# A minibinder on the helical face of an AcrR family regulator

The binder covered a mostly helical surface of an AcrR family transcriptional regulator from Variovorax, where a nonpolar patch lay beside a stretch rich in arginine. The binder had 70 residues and met this surface with its first two helices and the loop between them.

Target sequence: MAQRGRPRTFDRDAALTSAMHLFWEHGFESTSLSQLKAAIGGGIAAPSFYAAFESKEALYKEALERYMKFYGHVTRSLHDPSIAPREAVYLALQRSAKMQCEAGHPRGCMVALGVMGACSSGSEAITELLRNVRTRTRTGFRSCVERGIESGELRESTNATALAAAFDSFFLGISVLARDRVRYSVIENAVTDAMGMWDAASDRLDPRR

Starting binder sequence: MLSEFDRRDLRDQIRDGLEENESLRREKAFALVVRFWYNVYIAPKGKVSYEEYLAAAREIREEQLRRLRR

Predicted starting complex, target first:
């Protein structure tokens, strides 16, 4: 507390971006406090770090909020009822793939990669946040499928929960491909092909009725 | 107060969160997640306080839990 109220010697927003990039690249557990301190403001001491951010866990929560605010818009279409549901699914996949392959930040999705066993059991709070961000994405996919069923675009027999999980599974796979540095053009074509899952559920040539 | 859109979104998130895993049934986990949703999706709009949002979330959660017991 002795350092609270003193002028900072570093740009807190720039520091938060640096921390977000480290956590995005390595995950919570694999990012050491030493790496964080070295990356902030050309290197800061522990008292300055704790005065600004309180803890590694608190810093991760802020970094994840920043990630969602700056990059979470890529799935916004899933929650916008003014967009036709097939288009909403396509846009979420395409925009996410494009963002995950851009220069200027780590490749892949911070949330998807963070969930994949990189988080320790010692951070239950972080696991809860990541899990619930993933749930929001599935809810968005499910909402789009349900709208397609209601409009008659998709068969009434469509299992909305299962189809949403299929799209979310593909969405997670984008992060692995992006991290493996697969070219965006390849991933973009895979997104187009994944929309075949939607088209297969459309109300045509379905003898099962 | 909380817009019709944001209330529906909150209801859908609580419904699916409760159905997909049991963590939102625990108050500590629920409060953590609601704070996160508020900070990311609601606070930037500047129209609803955290206290109002949390109260709505708790009301919806209790309604959903009663539904699941039937």
């Amino acid at each position: 507390m002795a350092q609270r109220g003193r002028p900072r010697t570093f740009d807190r927003d720039a520091a938060l971006t640096s921390a977000m990039h480290l956590f995005w690249e390595h995950g919570f557990e694999s990012t050491s406090l030493s790496q964080l301190k070295a990356a902030i403001g050309g290197g800061i001491a522990a008292p300055s770090f704790y005065a600004a951010f309180e803890s590694k866990e608190a810093l991760y929560k802020e970094a994840l909020e920043r990630y969602m605010k700056f990059y979470g818009h890529v799935t916004r279409s899933l929650h916008d009822p003014s967009i036709a549901p097939r288009e909403a699914v396509y846009l979420a996949l395409q925009r996410s793939a494009k963002m995950q392959c851009e220069a200027g930040h780590p490749r892949g999705c911070m949330v998807a990669l963070g969930v994949m066993g990189a988080c320790s059991s010692g951070s239950e709070a972080i696991t809860e946040l990541l899990r619930n961000v993933r749930t929001r994405t599935r809810t968005g996919f499910r909402s789009c499928v349900e709208r397609g069923i209601e409009s008659g675009e998709l068969r009434e027999s469509t299992n909305a929960t299962a189809l949403a999980a299929a799209f979310d599974s593909f969405f997670l796979g984008i992060s692995v491909l992006a991290r493996d540095r697969v070219r965006y053009s390849v991933i973009e074509n895979a997104v187009t092909d994944a929309m075949g899952m939607w088209d297969a559920a459309s109300d045509r040539l379905d003898p099962r009725r | 107060m909380l817009s019709e859109f944001d209330r529906r979104d909150l209801r859908d998130q609580i419904r699916d969160g409760l159905e997909e895993n049991e963590s939102l049934r625990r108050e500590k986990a629920f409060a953590l997640v609601v704070r996160f949703w508020y900070n990311v999706y609601i606070a930037p709009k500047g129209k609803v306080s955290y206290e109002e949002y949390l109260a709505a979330a708790r009301e919806i959660r209790e309604e959903q839990l009663r539904r699941l017991r039937r």

All structures and effects on binding here were computational predictions, and none was measured. Each mutant was made from, and compared with, the best binder up to that point, called the working design.

## The two contacting helices

The mutant with Asp9Asn and Arg11Glu was predicted to bind about as well as the starting binder. Asp9 had formed a salt bridge with the target's Arg136, whereas neutral Asn9 only grazed the target's His79. Position 11 made no steady contact in either form, and binder Glu20 lost its hydrogen bond to the target's Thr135. The salt bridge appeared dispensable, but neither change was kept.

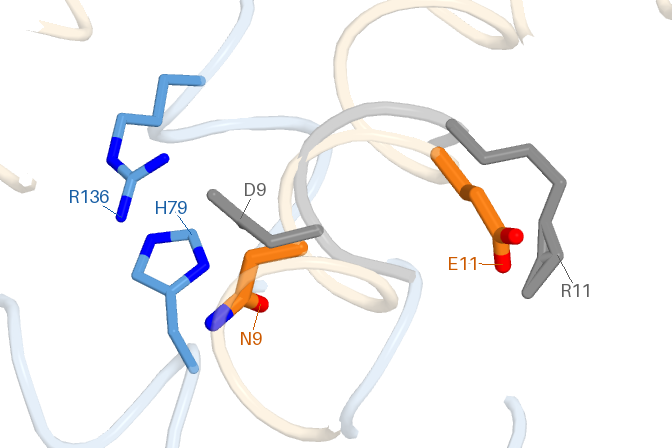
Asp9Asn and Arg11Glu near the target's His79 and Arg136, with old side chains gray, new ones orange and target residues blue. Only one of the repeated predictions is pictured each time, with dashes for its possible hydrogen bonds; only those that persist from model to model count as bonds in the text.

There was reason to expect that Glu19Leu, Glu20Asp and Val40Tyr together made binding much weaker. Position 19 lost a marginal contact. The shorter Asp20 kept the salt bridge to the target's Arg138 but not the hydrogen bond to Thr135. Val40 had rested against the target's Glu65 and Met68; Tyr40 lay against Met68 and Lys69 and hydrogen-bonded to the Met68 backbone. Binder Asn39 also stopped packing on Glu65, so the bulky ring may have disturbed the local fit.

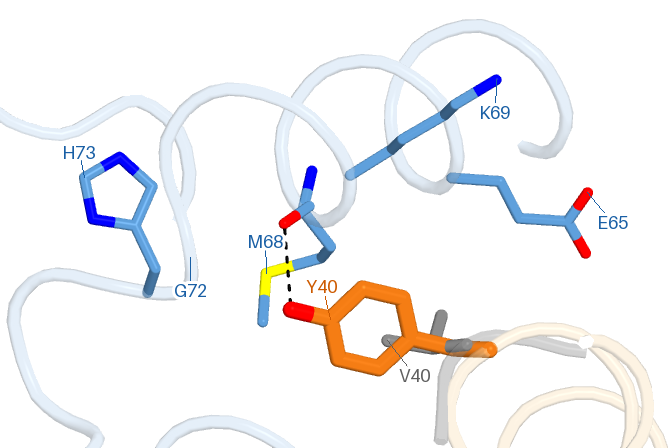
Val40Tyr beside the target's Glu65, Met68 and Lys69.

With Asp12Ser, Ala29Gly and Phe36Ala, predicted binding fell steeply, and the binder could not be placed reliably. Asp12 had been peripheral and Ala29 had touched the target's Glu128, but Phe36 had nestled among the target's Leu64, Glu65, Met68, Leu129 and Val133. Removing that ring was the likeliest cause, although glycine could also have destabilized helix 2.

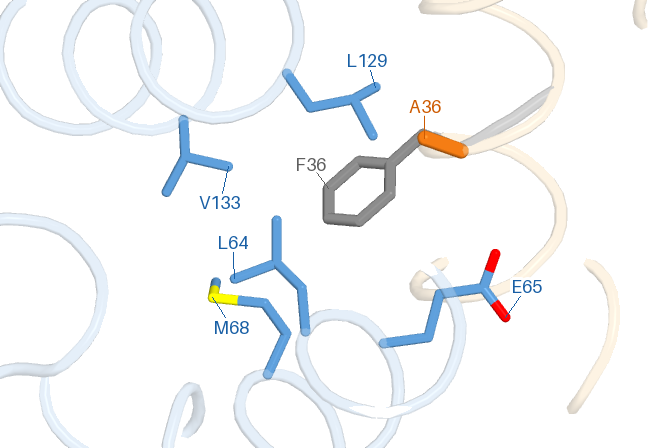
Phe36Ala laid onto the earlier pose, among the target's Leu64, Glu65, Met68, Leu129 and Val133.

## Helix 1 and the target's His79 and Arg136

For Phe5Tyr, Leu24Met and Arg26Lys, the computed verdict was inconsequential. Phe5 had leaned on the target's His79, and Tyr5 hydrogen-bonded to its backbone. Met24 made fuller contact with the target's Asn132, which also gained a hydrogen bond from binder Asn21. Lys26, however, lacked the arginine's salt bridges to the target's Glu124 and Glu128. Gains and losses perhaps cancelled, and the working design stayed as it was.

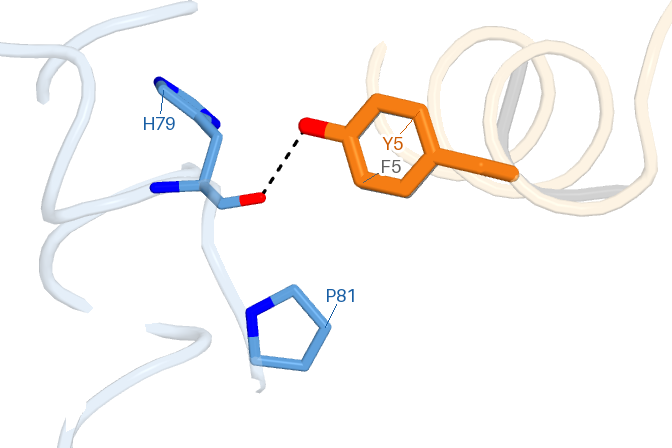
Phe5Tyr beside the target's His79 and Pro81.

Gln13Arg with Trp37Met was expected to weaken binding greatly. Gln13 had lain against the target's Arg136 and Thr139, so an arginine there plausibly met repulsion. The binder adopted a different pose, in which Arg13 still sat near a like charge, the target's Arg181. Met37 lost the tryptophan's light touch on the target's Asn132.

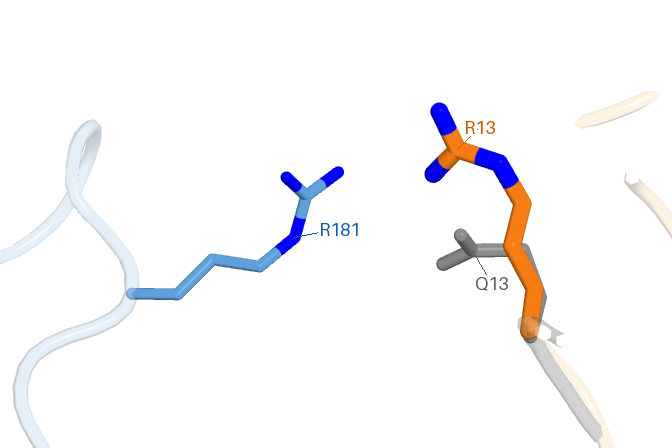
Gln13Arg near the target's Arg181, with the old binder laid onto the new pose.

Gln13Ser with Asn21Glu also sent predicted binding far downward. The small serine replaced the glutamine's packing with a hydrogen bond to the target's Arg136. Glu21 lost the asparagine's faint contacts with the target's Arg131 and Thr135, and binder Glu20 no longer bonded to Thr135. The new hydrogen bond apparently could not compensate.

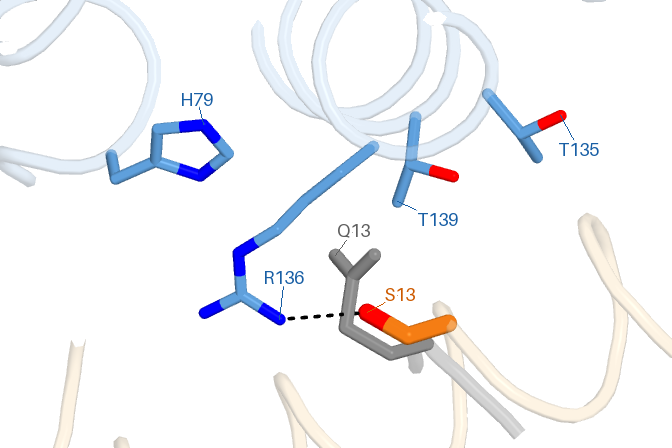
Gln13Ser near the target's His79, Thr135, Arg136 and Thr139.

The combination of Asp9Asn and Gln13Val was predicted to be beneficial and became the working design. Asn9 again gave up the salt bridge, while Val13 packed against the target's Arg136, whose side chain has a nonpolar stem suited to such contact. Because Asp9Asn had made little difference alongside Arg11Glu, valine was the likelier contributor, though it was never tried alone.

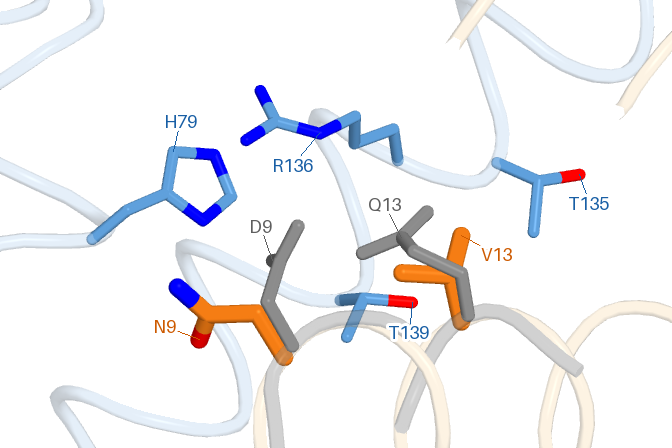
Gln13Val and Asp9Asn near the target's His79, Thr135, Arg136 and Thr139.

Phe5His with Tyr50Phe was expected to make binding neither stronger nor weaker, and was not retained. His5 exchanged packing on the target's His79 and Pro81 for a hydrogen bond to the His79 backbone, seemingly an even trade. Position 50, in helix 3, had no steady target contact, and binder Leu32 lost touch with the target's Lys61.

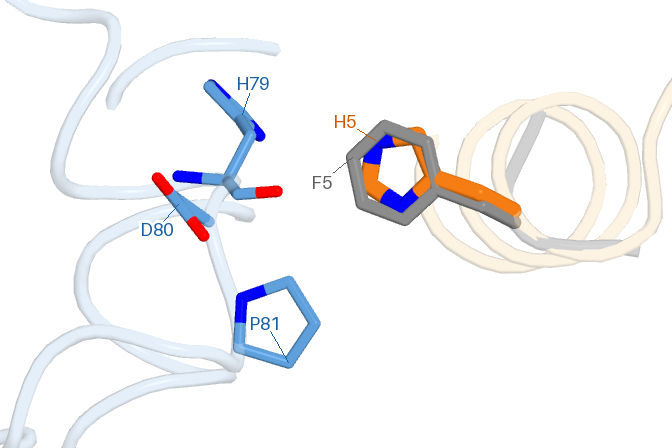
Phe5His beside the target's His79, Asp80 and Pro81.

## The loop and its flanking helices

Under Glu20Arg, Phe36Met and Trp37Phe, modelled binding dropped sharply. Arg20 turned a salt bridge with the target's Arg138 into a meeting of like charges. Met36 no longer reached the target's Met68 or Val133, although Phe37 now packed against Val133 and Arg136. Binder Asp16 and Ser23 also lost hydrogen bonds. Both repulsion and poorer filling of the nonpolar patch could have contributed.

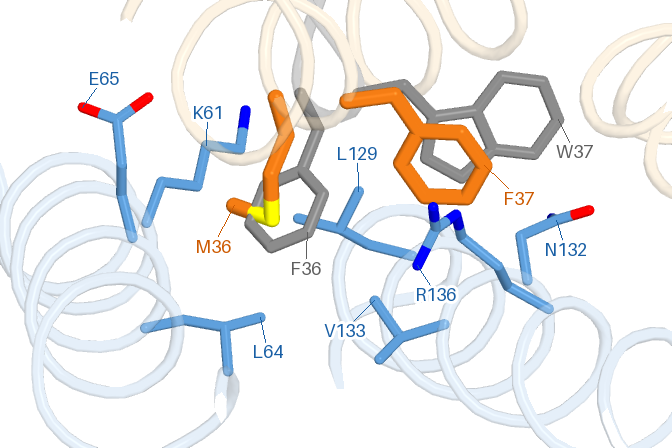
Phe36Met and Trp37Phe among the target's Leu64, Glu65, Leu129, Val133 and Arg136.

The mutant with Phe5Asn, Glu20Arg and Asn21Trp was predicted to be severely detrimental, and it had no dependable pose. It removed the ring beside the target's His79 and Pro81, repeated the charge reversal facing Arg138, and put a large side chain where Asn21 had fitted against the target's Arg131. Their separate effects could not be told apart.

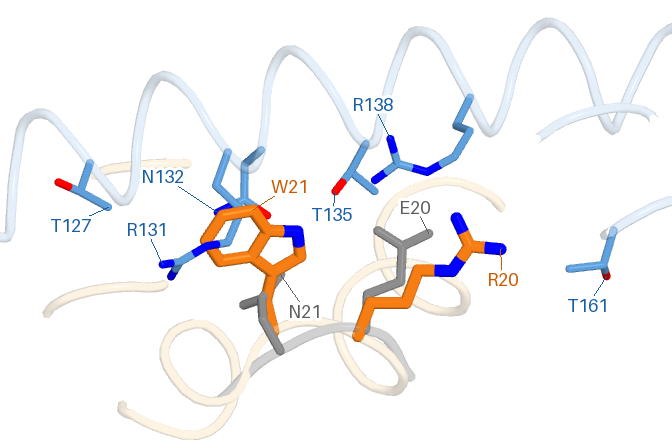
Asn21Trp and Glu20Arg laid onto the earlier pose, near the target's Arg131, Asn132, Thr135 and Arg138.

There was reason to expect stronger binding from Phe5His, Ile14Leu and Glu22Pro, and all three entered the working design. His5 hydrogen-bonded to the backbone of the target's His79, this time while keeping contact with Pro81. Binder Asn9 gained hydrogen bonds to the target's His79 and Arg136, and Asn21 gained one to Asn132, while Ser23 lost its bond to Asn132 and Arg26 its salt bridge to Glu128. Positions 14 and 22 made no steady target contact. Since Phe5His had earlier brought no gain, they may have acted indirectly, with proline perhaps stiffening the loop.

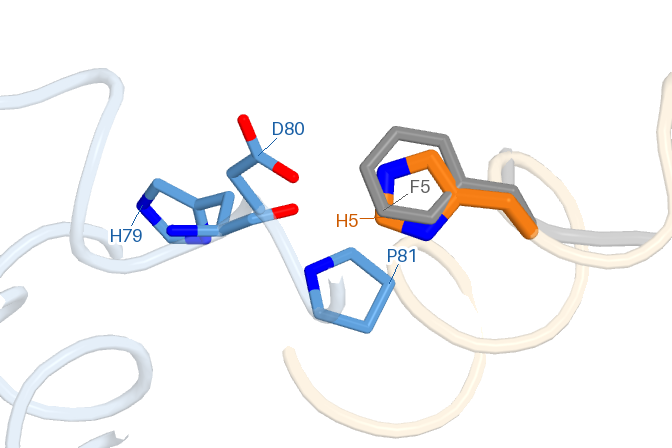
Phe5His beside the target's His79, Asp80 and Pro81.

## The nonpolar patch and the surrounding polar contacts

Asp16His with Phe36Tyr drove predicted binding far down, leaving no trustworthy pose. Asp16 had hydrogen-bonded to the target's Thr139 and paired with Arg142, a salt bridge that histidine could not reproduce. Tyrosine added a hydroxyl to the ring that had occupied the nonpolar patch, where it may have been hard to accommodate. Either change could have been responsible.

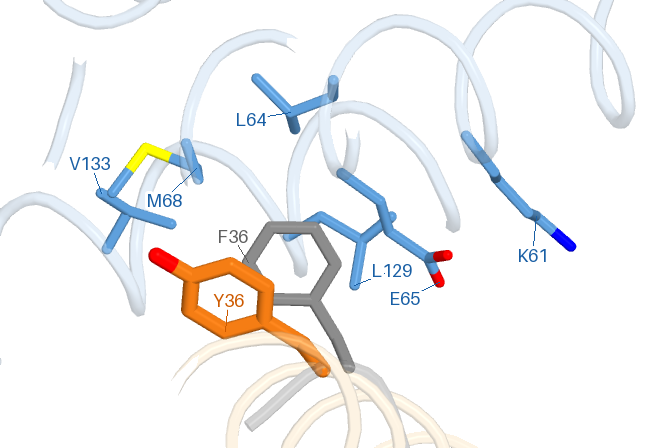
Phe36Tyr laid onto the earlier pose, among the target's Leu64, Glu65, Met68, Leu129 and Val133.

For Asn9Tyr, Leu24Gly and Tyr41Trp, the computed verdict was strongly detrimental. Tyr9 kept a hydrogen bond to the target's His79, bonded to the Arg136 backbone and packed against both residues and Thr139. Trp41 added the target's Met68 to the old contact with Arg136. But Gly24 lost the leucine's packing on the target's Asn132, and binder Asn21 lost hydrogen bonds to Asn132 and Thr135. A loosened loop may have outweighed the added contacts.

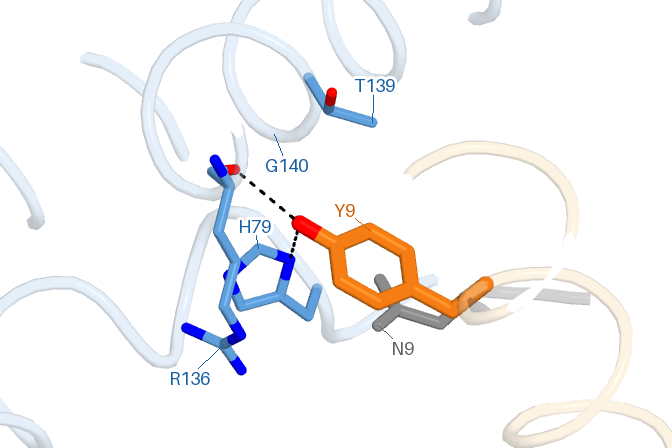
Asn9Tyr near the target's His79, Arg136, Thr139 and Gly140.

Ala29Ile, Leu32Tyr and Phe36Met were expected to make binding weaker. Ile29 touched the target's Ala125 as well as Glu128, but Tyr32 lost the leucine's contact with the target's Leu129, and Met36 again missed Met68. Binder Asn9 also lost both hydrogen bonds to the target. The flexible methionine probably covered the patch less fully than the ring had.

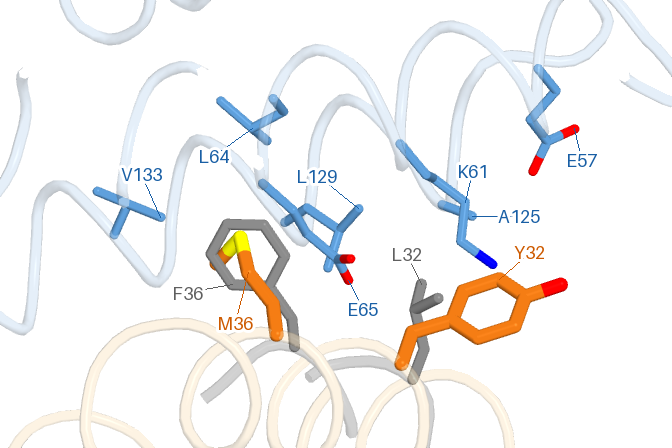
Phe36Met and Leu32Tyr near the target's Lys61, Leu64, Ala125, Leu129 and Val133.

With Asp12Ala, Val33Leu and Phe36Ile, the predicted direction was steeply downward. Position 12 lost only a marginal contact, but the pose shifted. Leu33 met the target's Ala39 instead of Glu128 and Asn132, and Ile36 left the patch for the target's Ser18, His21 and Leu22. Binder His5 and Asn9 lost their hydrogen bonds. A shorter, branched side chain at position 36 may have been too poor an anchor.

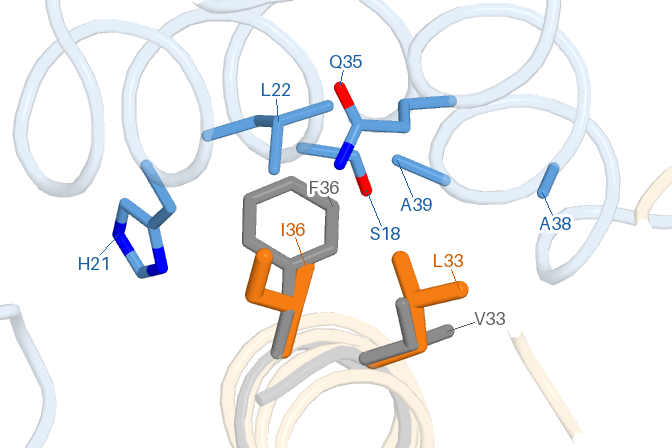
Phe36Ile and Val33Leu near the target's Ser18, His21, Leu22 and Ala39, with the old binder laid onto the new pose.

The mutant with Leu24Arg, Phe36Val and Val40Ile was predicted to fare much worse, and its placement was uncertain. It put a charge where leucine had touched the target's Asn132, shrank the side chain in the nonpolar patch and enlarged the one against the target's Glu65 and Met68. Loss of the ring was again a plausible explanation.

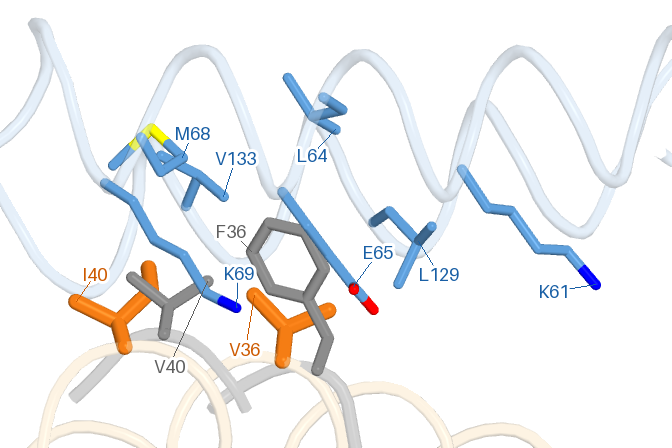
Phe36Val and Val40Ile laid onto the earlier pose, near the target's Leu64, Glu65, Met68, Leu129 and Val133.

## The whole interface

The best design overall carried Phe5His, Asp9Asn, Gln13Val, Ile14Leu and Glu22Pro. It was predicted to bind far better than the starting binder, and its interface was modelled with confidence.

Final binder sequence: MLSEHDRRNLRDVLRDGLEENPSLRREKAFALVVRFWYNVYIAPKGKVSYEEYLAAAREIREEQLRRLRR

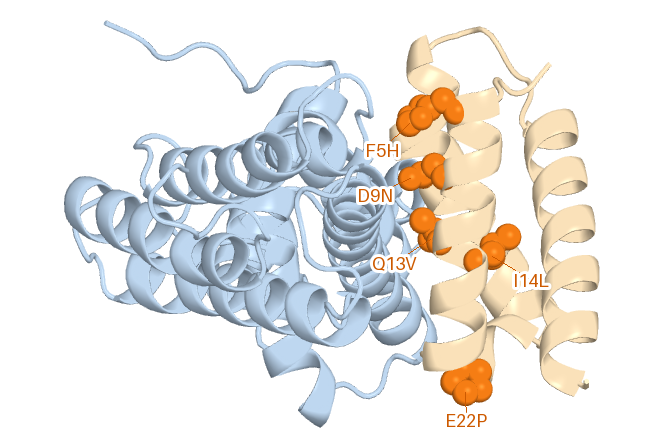
The whole final complex, with the target pale blue, the binder pale orange and the side chains that differ from the start as orange spheres.

The predictions favored phenylalanine at binder position 36, set among the target's Leu64, Met68, Leu129 and Val133 and flanked by the binder's aliphatic Leu32, Val33 and Val40. Every mutant that replaced this ring did worse, though each carried other changes too.

Along helix 1, they favored acidic side chains at positions 16 and 20, facing the target's Arg142 and Arg138, and a compact nonpolar one at 13, against Arg136. Binder His5 and Asn9 supplied hydrogen bonds around the target's His79. In the loop, the favored arrangement had Asn21 and Leu24 against the target's Asn132, with proline at 22.

The features to avoid, as far as these combined changes showed, were positive charge at binder positions 13 or 20, any substitute for Phe36, and added bulk or hydrogen bonds that came at the expense of existing contacts.